Scientist: The target is an SGNH/GDSL hydrolase family protein from Actinomycetes: MSTVWLFTGDSVTQGALHTFGWRDYTQLFAERVRFELDRPSDAVINTGVSGQRVSQLDVEGAVLRHRPDVVVLMFGLNDCAAGPAGLPAFTRDYAAVISRVRRAGAKVVLQTPNRAPASGWPDLPAYAEAVRTLDADVLVDHHAAWDGGEHWMGSGCHPNEYGHRALARNLLRALDLWEPVGVSGSLFIP

The starting minibinder is: MDKVGGMTMEQQKELLNVAYEIADKAWEWAKENDLDISVDLNPRVKEKDGKEVFGVEVSIRERDKR

The two are predicted to dock like this:
Amino acid sequence: MSTVWLFTGDSVTQGALHTFGWRDYTQLFAERVRFELDRPSDAVINTGVSGQRVSQLDVEGAVLRHRPDVVVLMFGLNDCAAGPAGLPAFTRDYAAVISRVRRAGAKVVLQTPNRAPASGWPDLPAYAEAVRTLDADVLVDHHAAWDGGEHWMGSGCHPNEYGHRALARNLLRALDLWEPVGVSGSLFIP
Amino acid sequence: MDKVGGMTMEQQKELLNVAYEIADKAWEWAKENDLDISVDLNPRVKEKDGKEVFGVEVSIRERDKR
């Protein structure tokens, strides 16, 4: 009947600083499922942590403890600081997280990271590609769908309020939950 | 490096763990009362008197079984 949606990842999923008082993409998602789709009992749990890499995720404590039906993951923005040498460990660790979550009975929605300036995140495209190779129930390819570029960015690798609307739209579309005429579908995205 | 408000990554995780314990307590209470509930966790930053303040919002609601 009701679904427990669990979001985890880094500062983009945490959403605490970079939306300037506007809602982050997990909050926009919650508005869509609870209000617009009339699922007021759906839970949205956000355990994102600023700076977190996939190897630092406490899968038991931050994810499985909450008995989620669906786990929505986004890592790579901080992980890519390890450069090309870090790709094998990133891929292995992420695959292990996905496997743990799926063995516990939850579906995995996997998100590539948004784009970021190449000067600060030169290896991010390679990490996004690594994410695309992972075996998940749904893949949301934000990296490929980052059409607004700098208009969607706040500071550094962090989307602004417009970027968060794009993240929510991409996610909702991938889950077949998006509509153009709803509040979540009609928000301005430059 | 990754401070939010005045909290380091470790402190943010510690505060999240407090929120997880609140959720656990709510689940235990619901079991004891034969009720079904939903729990949300939502990190937030508010600006208060020119300072950023980090927090975690916890919402506890009865589940609509329909």
């Amino acid at each position: 009947m009701s679904t427990v949606w669990l979001f985890t990842g880094d500062s983009v999923t945490q959403g605490a600083l970079h939306t300037f008082g506007w809602r982050d993409y997990t909050q926009l998602f919650a508005e869509r499922v609870r209000f617009e789709l009339d699922r007021p009992s759906d839970a949205v749990i956000n355990t994102g942590v600023s700076g977190q890499r996939v190897s630092q995720l406490d899968v038991e404590g931050a994810v499985l403890r909450h008995r989620p039906d669906v786990v929505v993951l986004m890592f790579g923005l901080n992980d890519c600081a390890a450069g090309p040498a870090g790709l094998p460990a990133f891929t292995r660790d992420y695959a292990a997280v996905i496997s743990r979550v799926r063995r516990a009975g939850a579906k995995v929605v996997l998100q590539t990271p948004n784009r970021a300036p190449a000067s600060g995140w030169p290896d991010l495209p390679a990490y996004a590609e690594a994410v695309r190779t992972l075996d998940a129930d749904v893949l949301v390819d934000h990296h490929a769908a980052w059409d607004g570029g700098e208009h969607w960015m706040g500071s550094g690798c962090h989307p602004n309020e417009y970027g968060h609307r794009a993240l929510a739209r991409n996610l909702l579309r991938a889950l077949d939950l998006w509509e153009p005429v709803g509040v979540s579908g009609s928000l301005f995205i430059p | 490096m990754d401070k939010v408000g005045g909290m380091t990554m470790e402190q943010q995780k510690e505060l999240l763990n407090v929120a997880y314990e609140i959720a656990d307590k709510a689940w235990e209470w619901a079991k004891e009362n034969d009720l079904d509930i939903s729990v949300d966790l939502n990190p937030r930053v508010k600006e208060k008197d020119g300072k950023e303040v980090f927090g975690v919002e916890v919402s506890i609601r009865e589940r609509d079984k329909r």

All structures and outcomes here are computed predictions, and none comes from an experiment.

Does the binder mutant K3A, E21K, R44K have stronger predicted binding than our baseline, the starting design?

Colleague: No, it roughly matches the baseline, which stays. Binder positions 3 and 21 give up faint contacts with target L17 and R65, while K44 grazes target A16 and Q27 as the arginine did. Binder S38 loses its hydrogen bond to the backbone of target S41, at no evident cost.

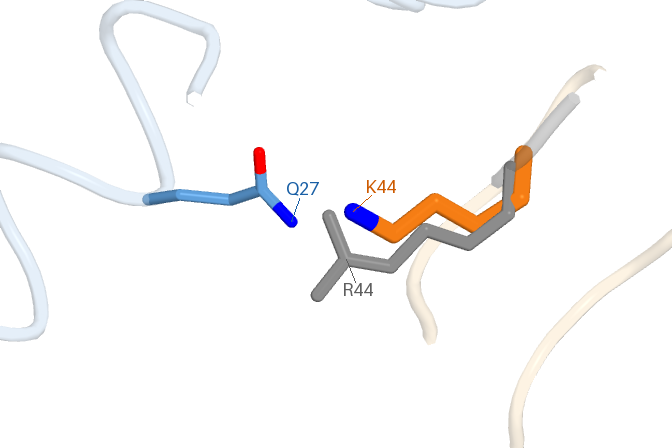
R44K beside target Q27, with the old side chain gray, the new one orange and target residues blue. Here and below, any dashes link polar atoms that lie close in one sampled model; the text follows the consensus of the predictions, so the two can differ.

Scientist: How would you classify the effect of P43S on predicted affinity: enhancing, neutral or detrimental?

Colleague: Enhancing, so it joins the baseline. Proline, in the binder's first strand, rests against target Q14 and N46. Serine hydrogen-bonds to target Q14 and the G48 backbone, touches T47, and pairs backbone to backbone with N46. It probably helps by supplying a hydroxyl and a backbone NH, both of which proline lacks. Elsewhere, binder M9 gains packing while V4 and L41 lose some.

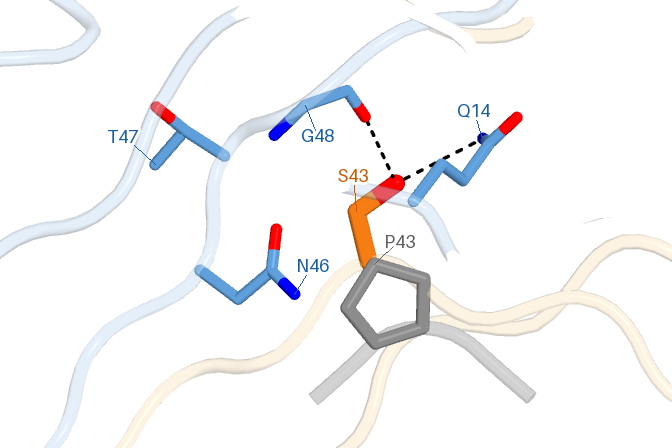
P43S with target Q14, N46, T47 and G48.

Scientist: Relative to that baseline, would S59E be expected to raise or lower binding?

Colleague: Raise it, most likely, and it is kept. Neither residue at this second-strand position holds a steady target contact here, so the contacts don't explain the gain.

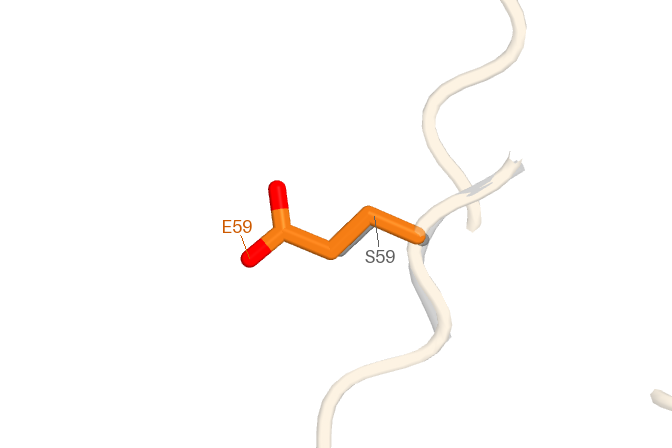
S59E, with no target residue near enough to draw.

Scientist: I'm curious whether M9K leaves the target more firmly bound in the predictions.

Colleague: No, far less firmly. M9, in the binder's first helix, lies against target V49, G51 and Q56. The mutant cannot be placed reliably on the target, perhaps because a charge fits poorly where methionine packs.

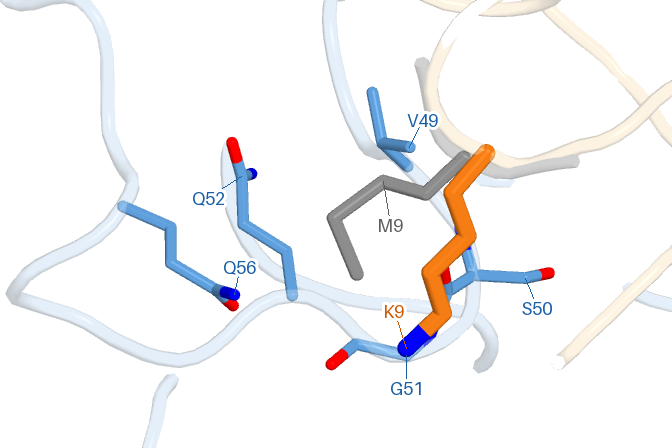
M9K laid onto the earlier design's pose, with target V49, S50, G51, Q52 and Q56.

Scientist: Does M9I bring stronger predicted binding?

Colleague: No, it weakens greatly, so M9 stays. Isoleucine still meets target V49 and G51 but misses Q56. Being hydrophobic seems insufficient here: methionine's long, unbranched chain may also matter.

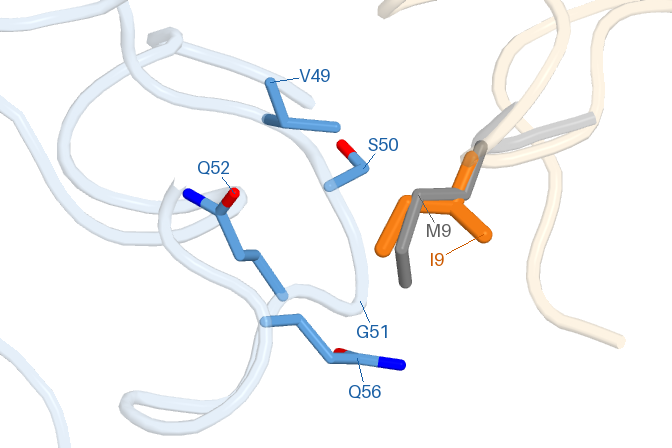
M9I with target V49, S50, G51, Q52 and Q56.

Scientist: Is the combination K13E, E21T, E47Q enhancing, neutral or detrimental for computed affinity?

Colleague: Strongly detrimental. K13, on the binder's helix, lies along target V49 and hydrogen-bonds to Q52 and the Q56 backbone, whereas glutamate only brushes V49 and Q52. Binder position 21 still grazes target R65, and Q47 settles against target F20. Losing lysine's reach and donor group is a plausible cause, but this mutant doesn't isolate it.

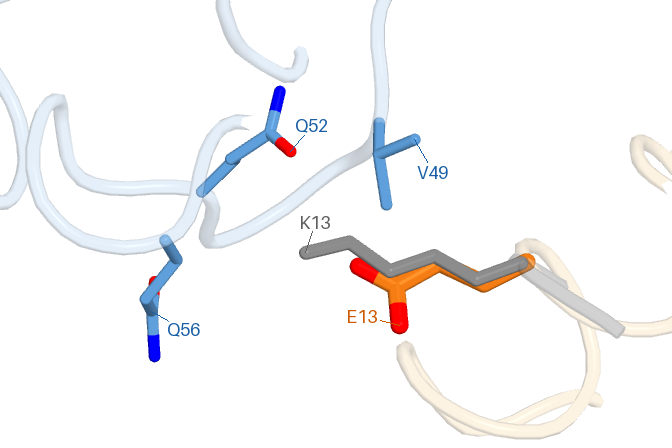
K13E with target V49, Q52 and Q56.

Scientist: Would you expect Y20F to raise or lower binding?

Colleague: Lower it, most likely. Either ring extends from the binder's helix onto target T47, G61, A62, R65 and H66, and binder R66 even gains contact with target P40. Tyrosine's hydroxyl seems to matter, though the contacts don't show why.

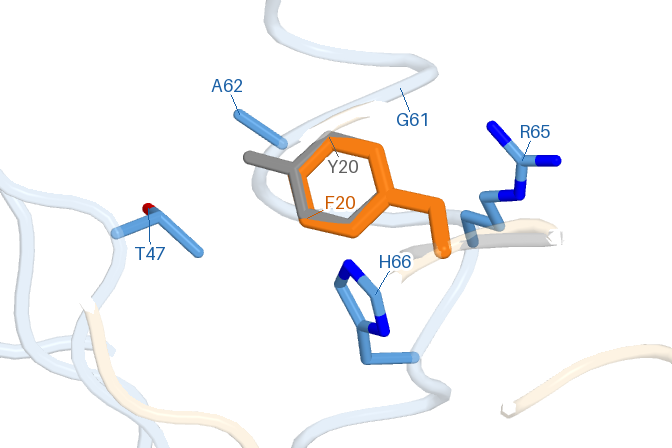
Y20F with target T47, G61, A62, R65 and H66.

Scientist: I'd like to know whether L16H is predicted to hold the target more firmly.

Colleague: No, much less firmly. Leucine, also on the helix, only skims target T47 and V49, yet histidine leaves no dependable bound arrangement. A rigid, polar ring may fit badly in that space.

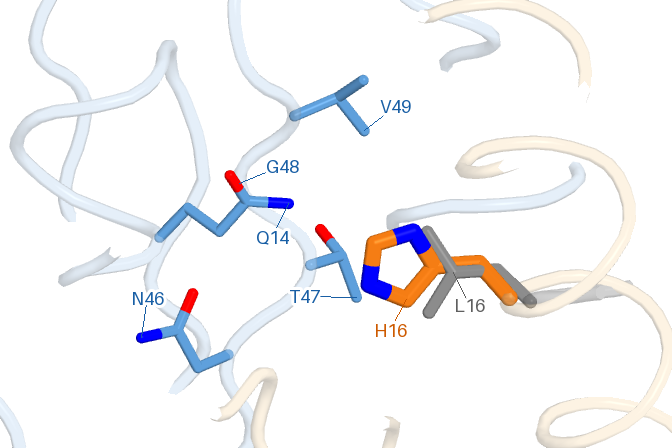
L16H with target Q14, N46, T47, G48 and V49.

Scientist: Does V45Y strengthen modelled binding over the baseline?

Colleague: No, it weakens. Valine and tyrosine both reach from the first strand to target Q14 and A16. The added bulk finds no new partner, but the contacts offer no clear reason for the loss.

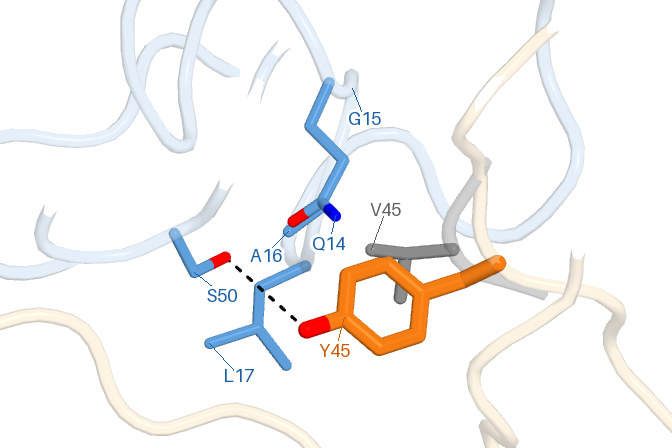
V45Y with target Q14, G15, A16, L17 and S50.

Scientist: How would you classify D40L's effect on predicted affinity?

Colleague: Severely detrimental. D40, in the binder's first strand, forms a salt bridge with target R34 and a hydrogen bond to the V44 backbone. Leucine's side chain can make neither and leans on target A43. Binder R61 also loses its bond to the target D42 backbone. New packing between binder D24 and target R65 apparently cannot compensate.

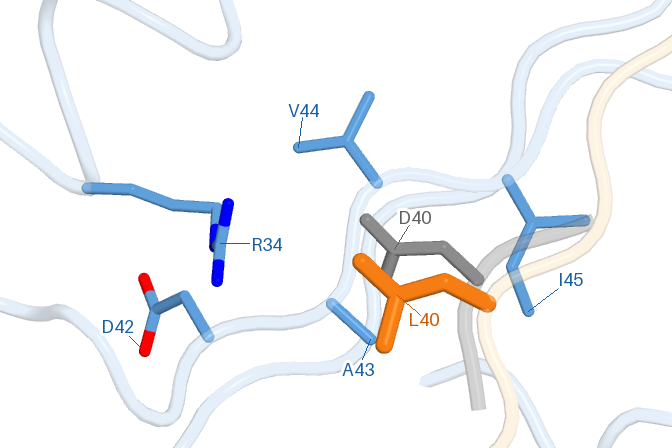
D40L with target R34, D42, A43, V44 and I45.

Scientist: Would Y20Q, D40T and R44H together be expected to raise or lower binding?

Colleague: Lower it sharply, most likely. The mutant has no trustworthy placement on the target. It removes the binder's broadly packed Y20 ring, the D40 carboxylate, and R44, which in this baseline forms a salt bridge with target D24 and rests on Q27. The blame can't be divided from this result.

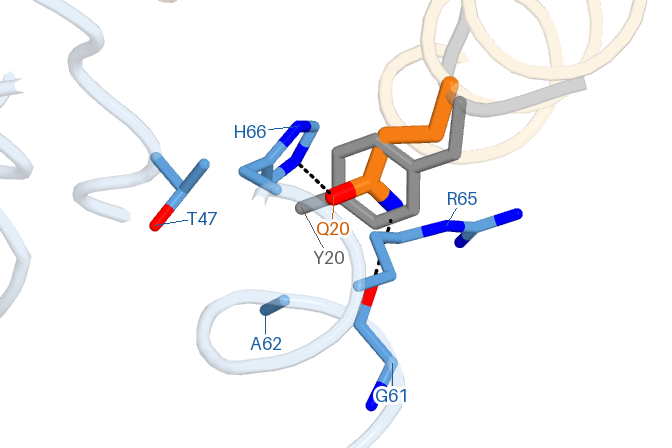
Y20Q with target T47, G61, A62, R65 and H66.

Scientist: I wonder whether D40T alone gives a firmer predicted hold.

Colleague: No, a weaker one, though the drop is smaller than the triple mutant's. Threonine touches target A43 but reproduces neither of aspartate's polar contacts. Binder S38 and R61 also lose hydrogen bonds to the target backbone at S41 and D42. A hydroxyl seems a poor substitute for the carboxylate.

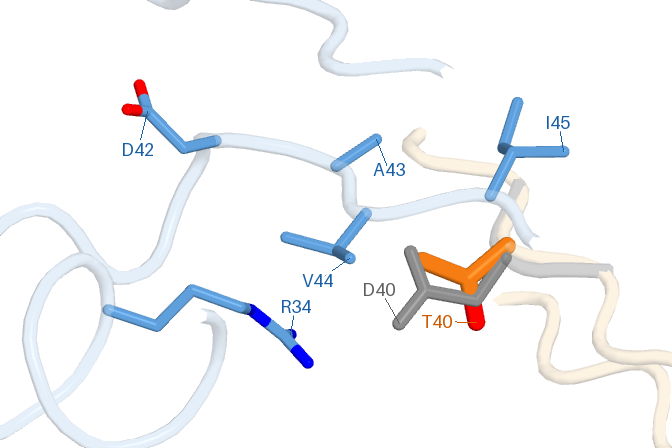
D40T with target R34, D42, A43, V44 and I45.

Scientist: Does D40A produce stronger computed binding?

Colleague: No, far weaker. Alanine merely grazes target A43, V44 and I45. Since a small side chain also suffers, the missing acidic group explains these losses better than crowding does.

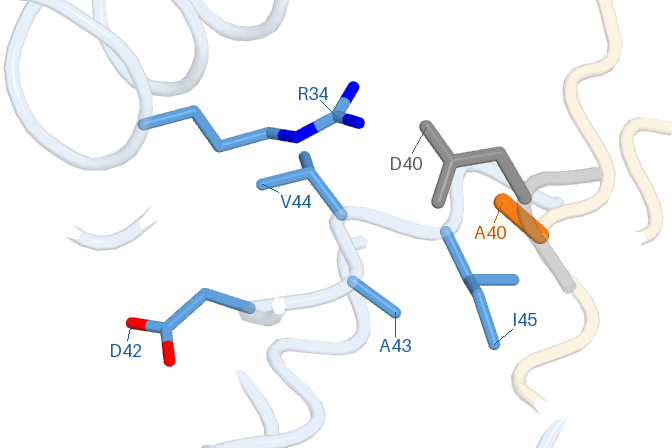
D40A with target R34, D42, A43, V44 and I45.

Scientist: Is D2L enhancing, neutral or detrimental for modelled affinity?

Colleague: Neutral, and it isn't adopted. This loop aspartate hardly reaches target S50 and G51, and leucine makes no lasting contact, so the position looks peripheral.

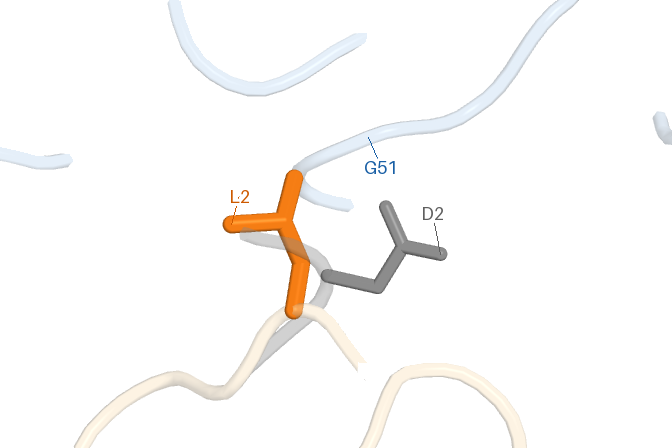
D2L with target G51.

Scientist: Compared with the baseline, should we expect L41V to raise or lower binding?

Colleague: Raise it, most likely, and it carries forward. Both residues pair backbone to backbone with target N46, so the contacts don't account for the gain. Valine's branched side chain favors strand conformations and might steady this part of the binder.

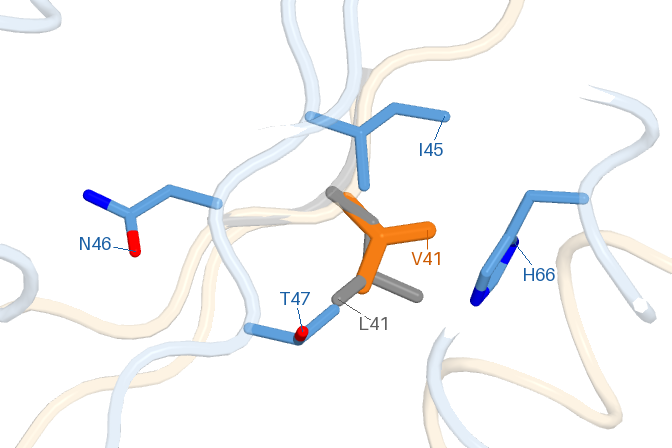
L41V with target I45, N46, T47 and H66.

Scientist: I'm curious whether D40E is predicted to bind more firmly than this new baseline.

Colleague: No, about as firmly, so the baseline stands. Glutamate keeps the hydrogen bond to the target V44 backbone and packs against A43 and V44, though the R34 salt bridge is absent. That suggests the backbone bond matters, and the extra packing may offset the missing bridge.

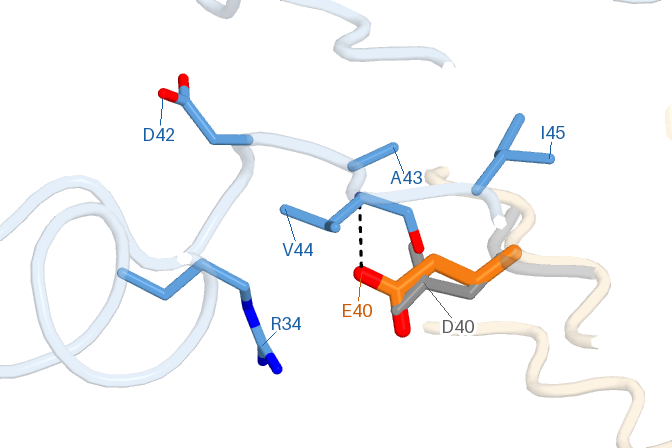
D40E with target R34, D42, A43, V44 and I45.

Scientist: Do W27E, S38I and D40E together bring stronger predicted binding?

Colleague: Yes, stronger, and all three enter the baseline. On the binder's helix, W27 has no steady target partner, whereas E27 forms a salt bridge with target R67. In the first strand, I38 trades serine's hydrogen bond to the target S41 backbone for packing against S41 and A43. Binder E40 bridges to target R34 while holding A43 and V44, and binder R61 gains a bond to the target P40 backbone. D40E alone is neutral, so the other substitutions probably contribute, but neither is isolated.

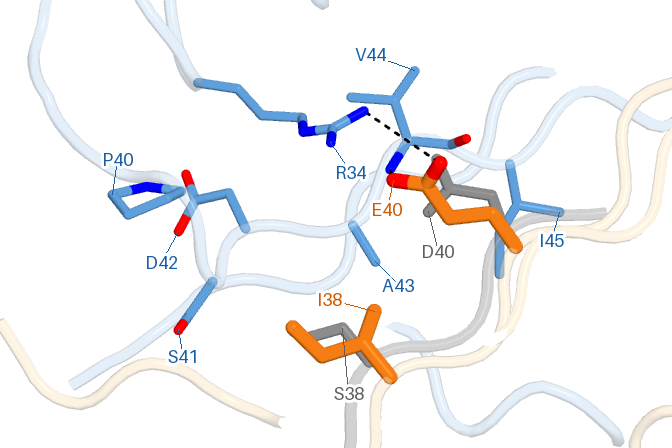
D40E and S38I with target R34, P40, S41, D42, A43, V44 and I45.

Scientist: How would you classify Q12L for computed affinity?

Colleague: Detrimental, so Q12 stays. Both residues reach from the helix to target V49, but only glutamine hydrogen-bonds to target Q14. That loss seems to outweigh new packing between binder F54 and the same target residue.

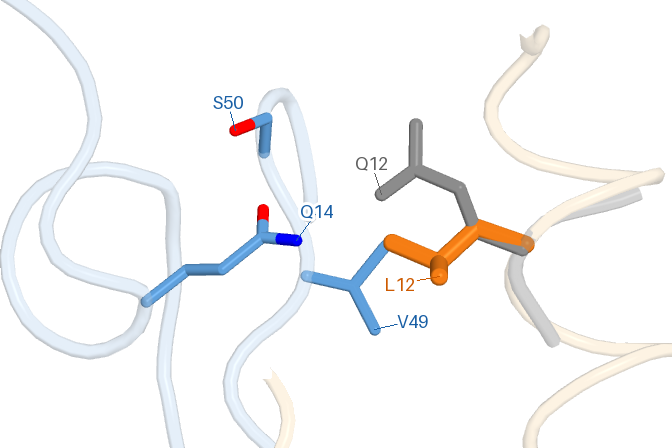
Q12L with target Q14, V49 and S50.

Scientist: Which design is best overall?

Colleague: The one carrying W27E, S38I, D40E, L41V, P43S and S59E. It is predicted to bind far better than the start, with a confidently modelled interface: MDKVGGMTMEQQKELLNVAYEIADKAEEWAKENDLDIIVEVNSRVKEKDGKEVFGVEVEIRERDKR

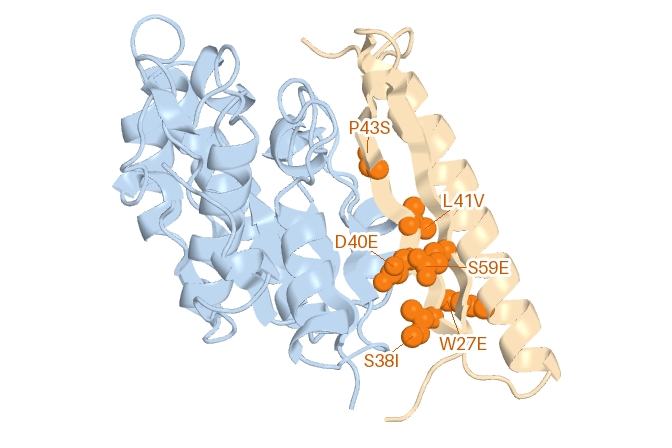
The whole final complex, with the target pale blue, the binder pale orange and side chains that differ from the start as orange spheres.

Scientist: What does this target want from a binder?

Colleague: The predictions favor a binder strand running along target V44 to G48. It works best with an acidic residue at 40 facing target R34 and the V44 backbone, valine at 41, and serine at 43 to bond through both backbone and side chain. Compact valine suits position 45.

On the binder's helix, they favor flexible methionine at 9, hydrogen-bonding glutamine and lysine at 12 and 13, and leucine at 16, all near target V49. Tyrosine at 20 covers the patch around target A62 and H66.

Acidic partners for the target's arginines also recur. In the best design, binder D24 pairs with target R65, binder E27 with target R67, and binder E59 joins E40 at target R34. E27 and the hydrophobic I38 are supported only as part of a combination.

The predictions argue against lysine or isoleucine at binder position 9, histidine at 16 and tyrosine at 45. They also disfavor giving up the hydrogen bond at 12, the hydroxyl at 20, the carboxylate at 40 and, less certainly, the lysine at 13.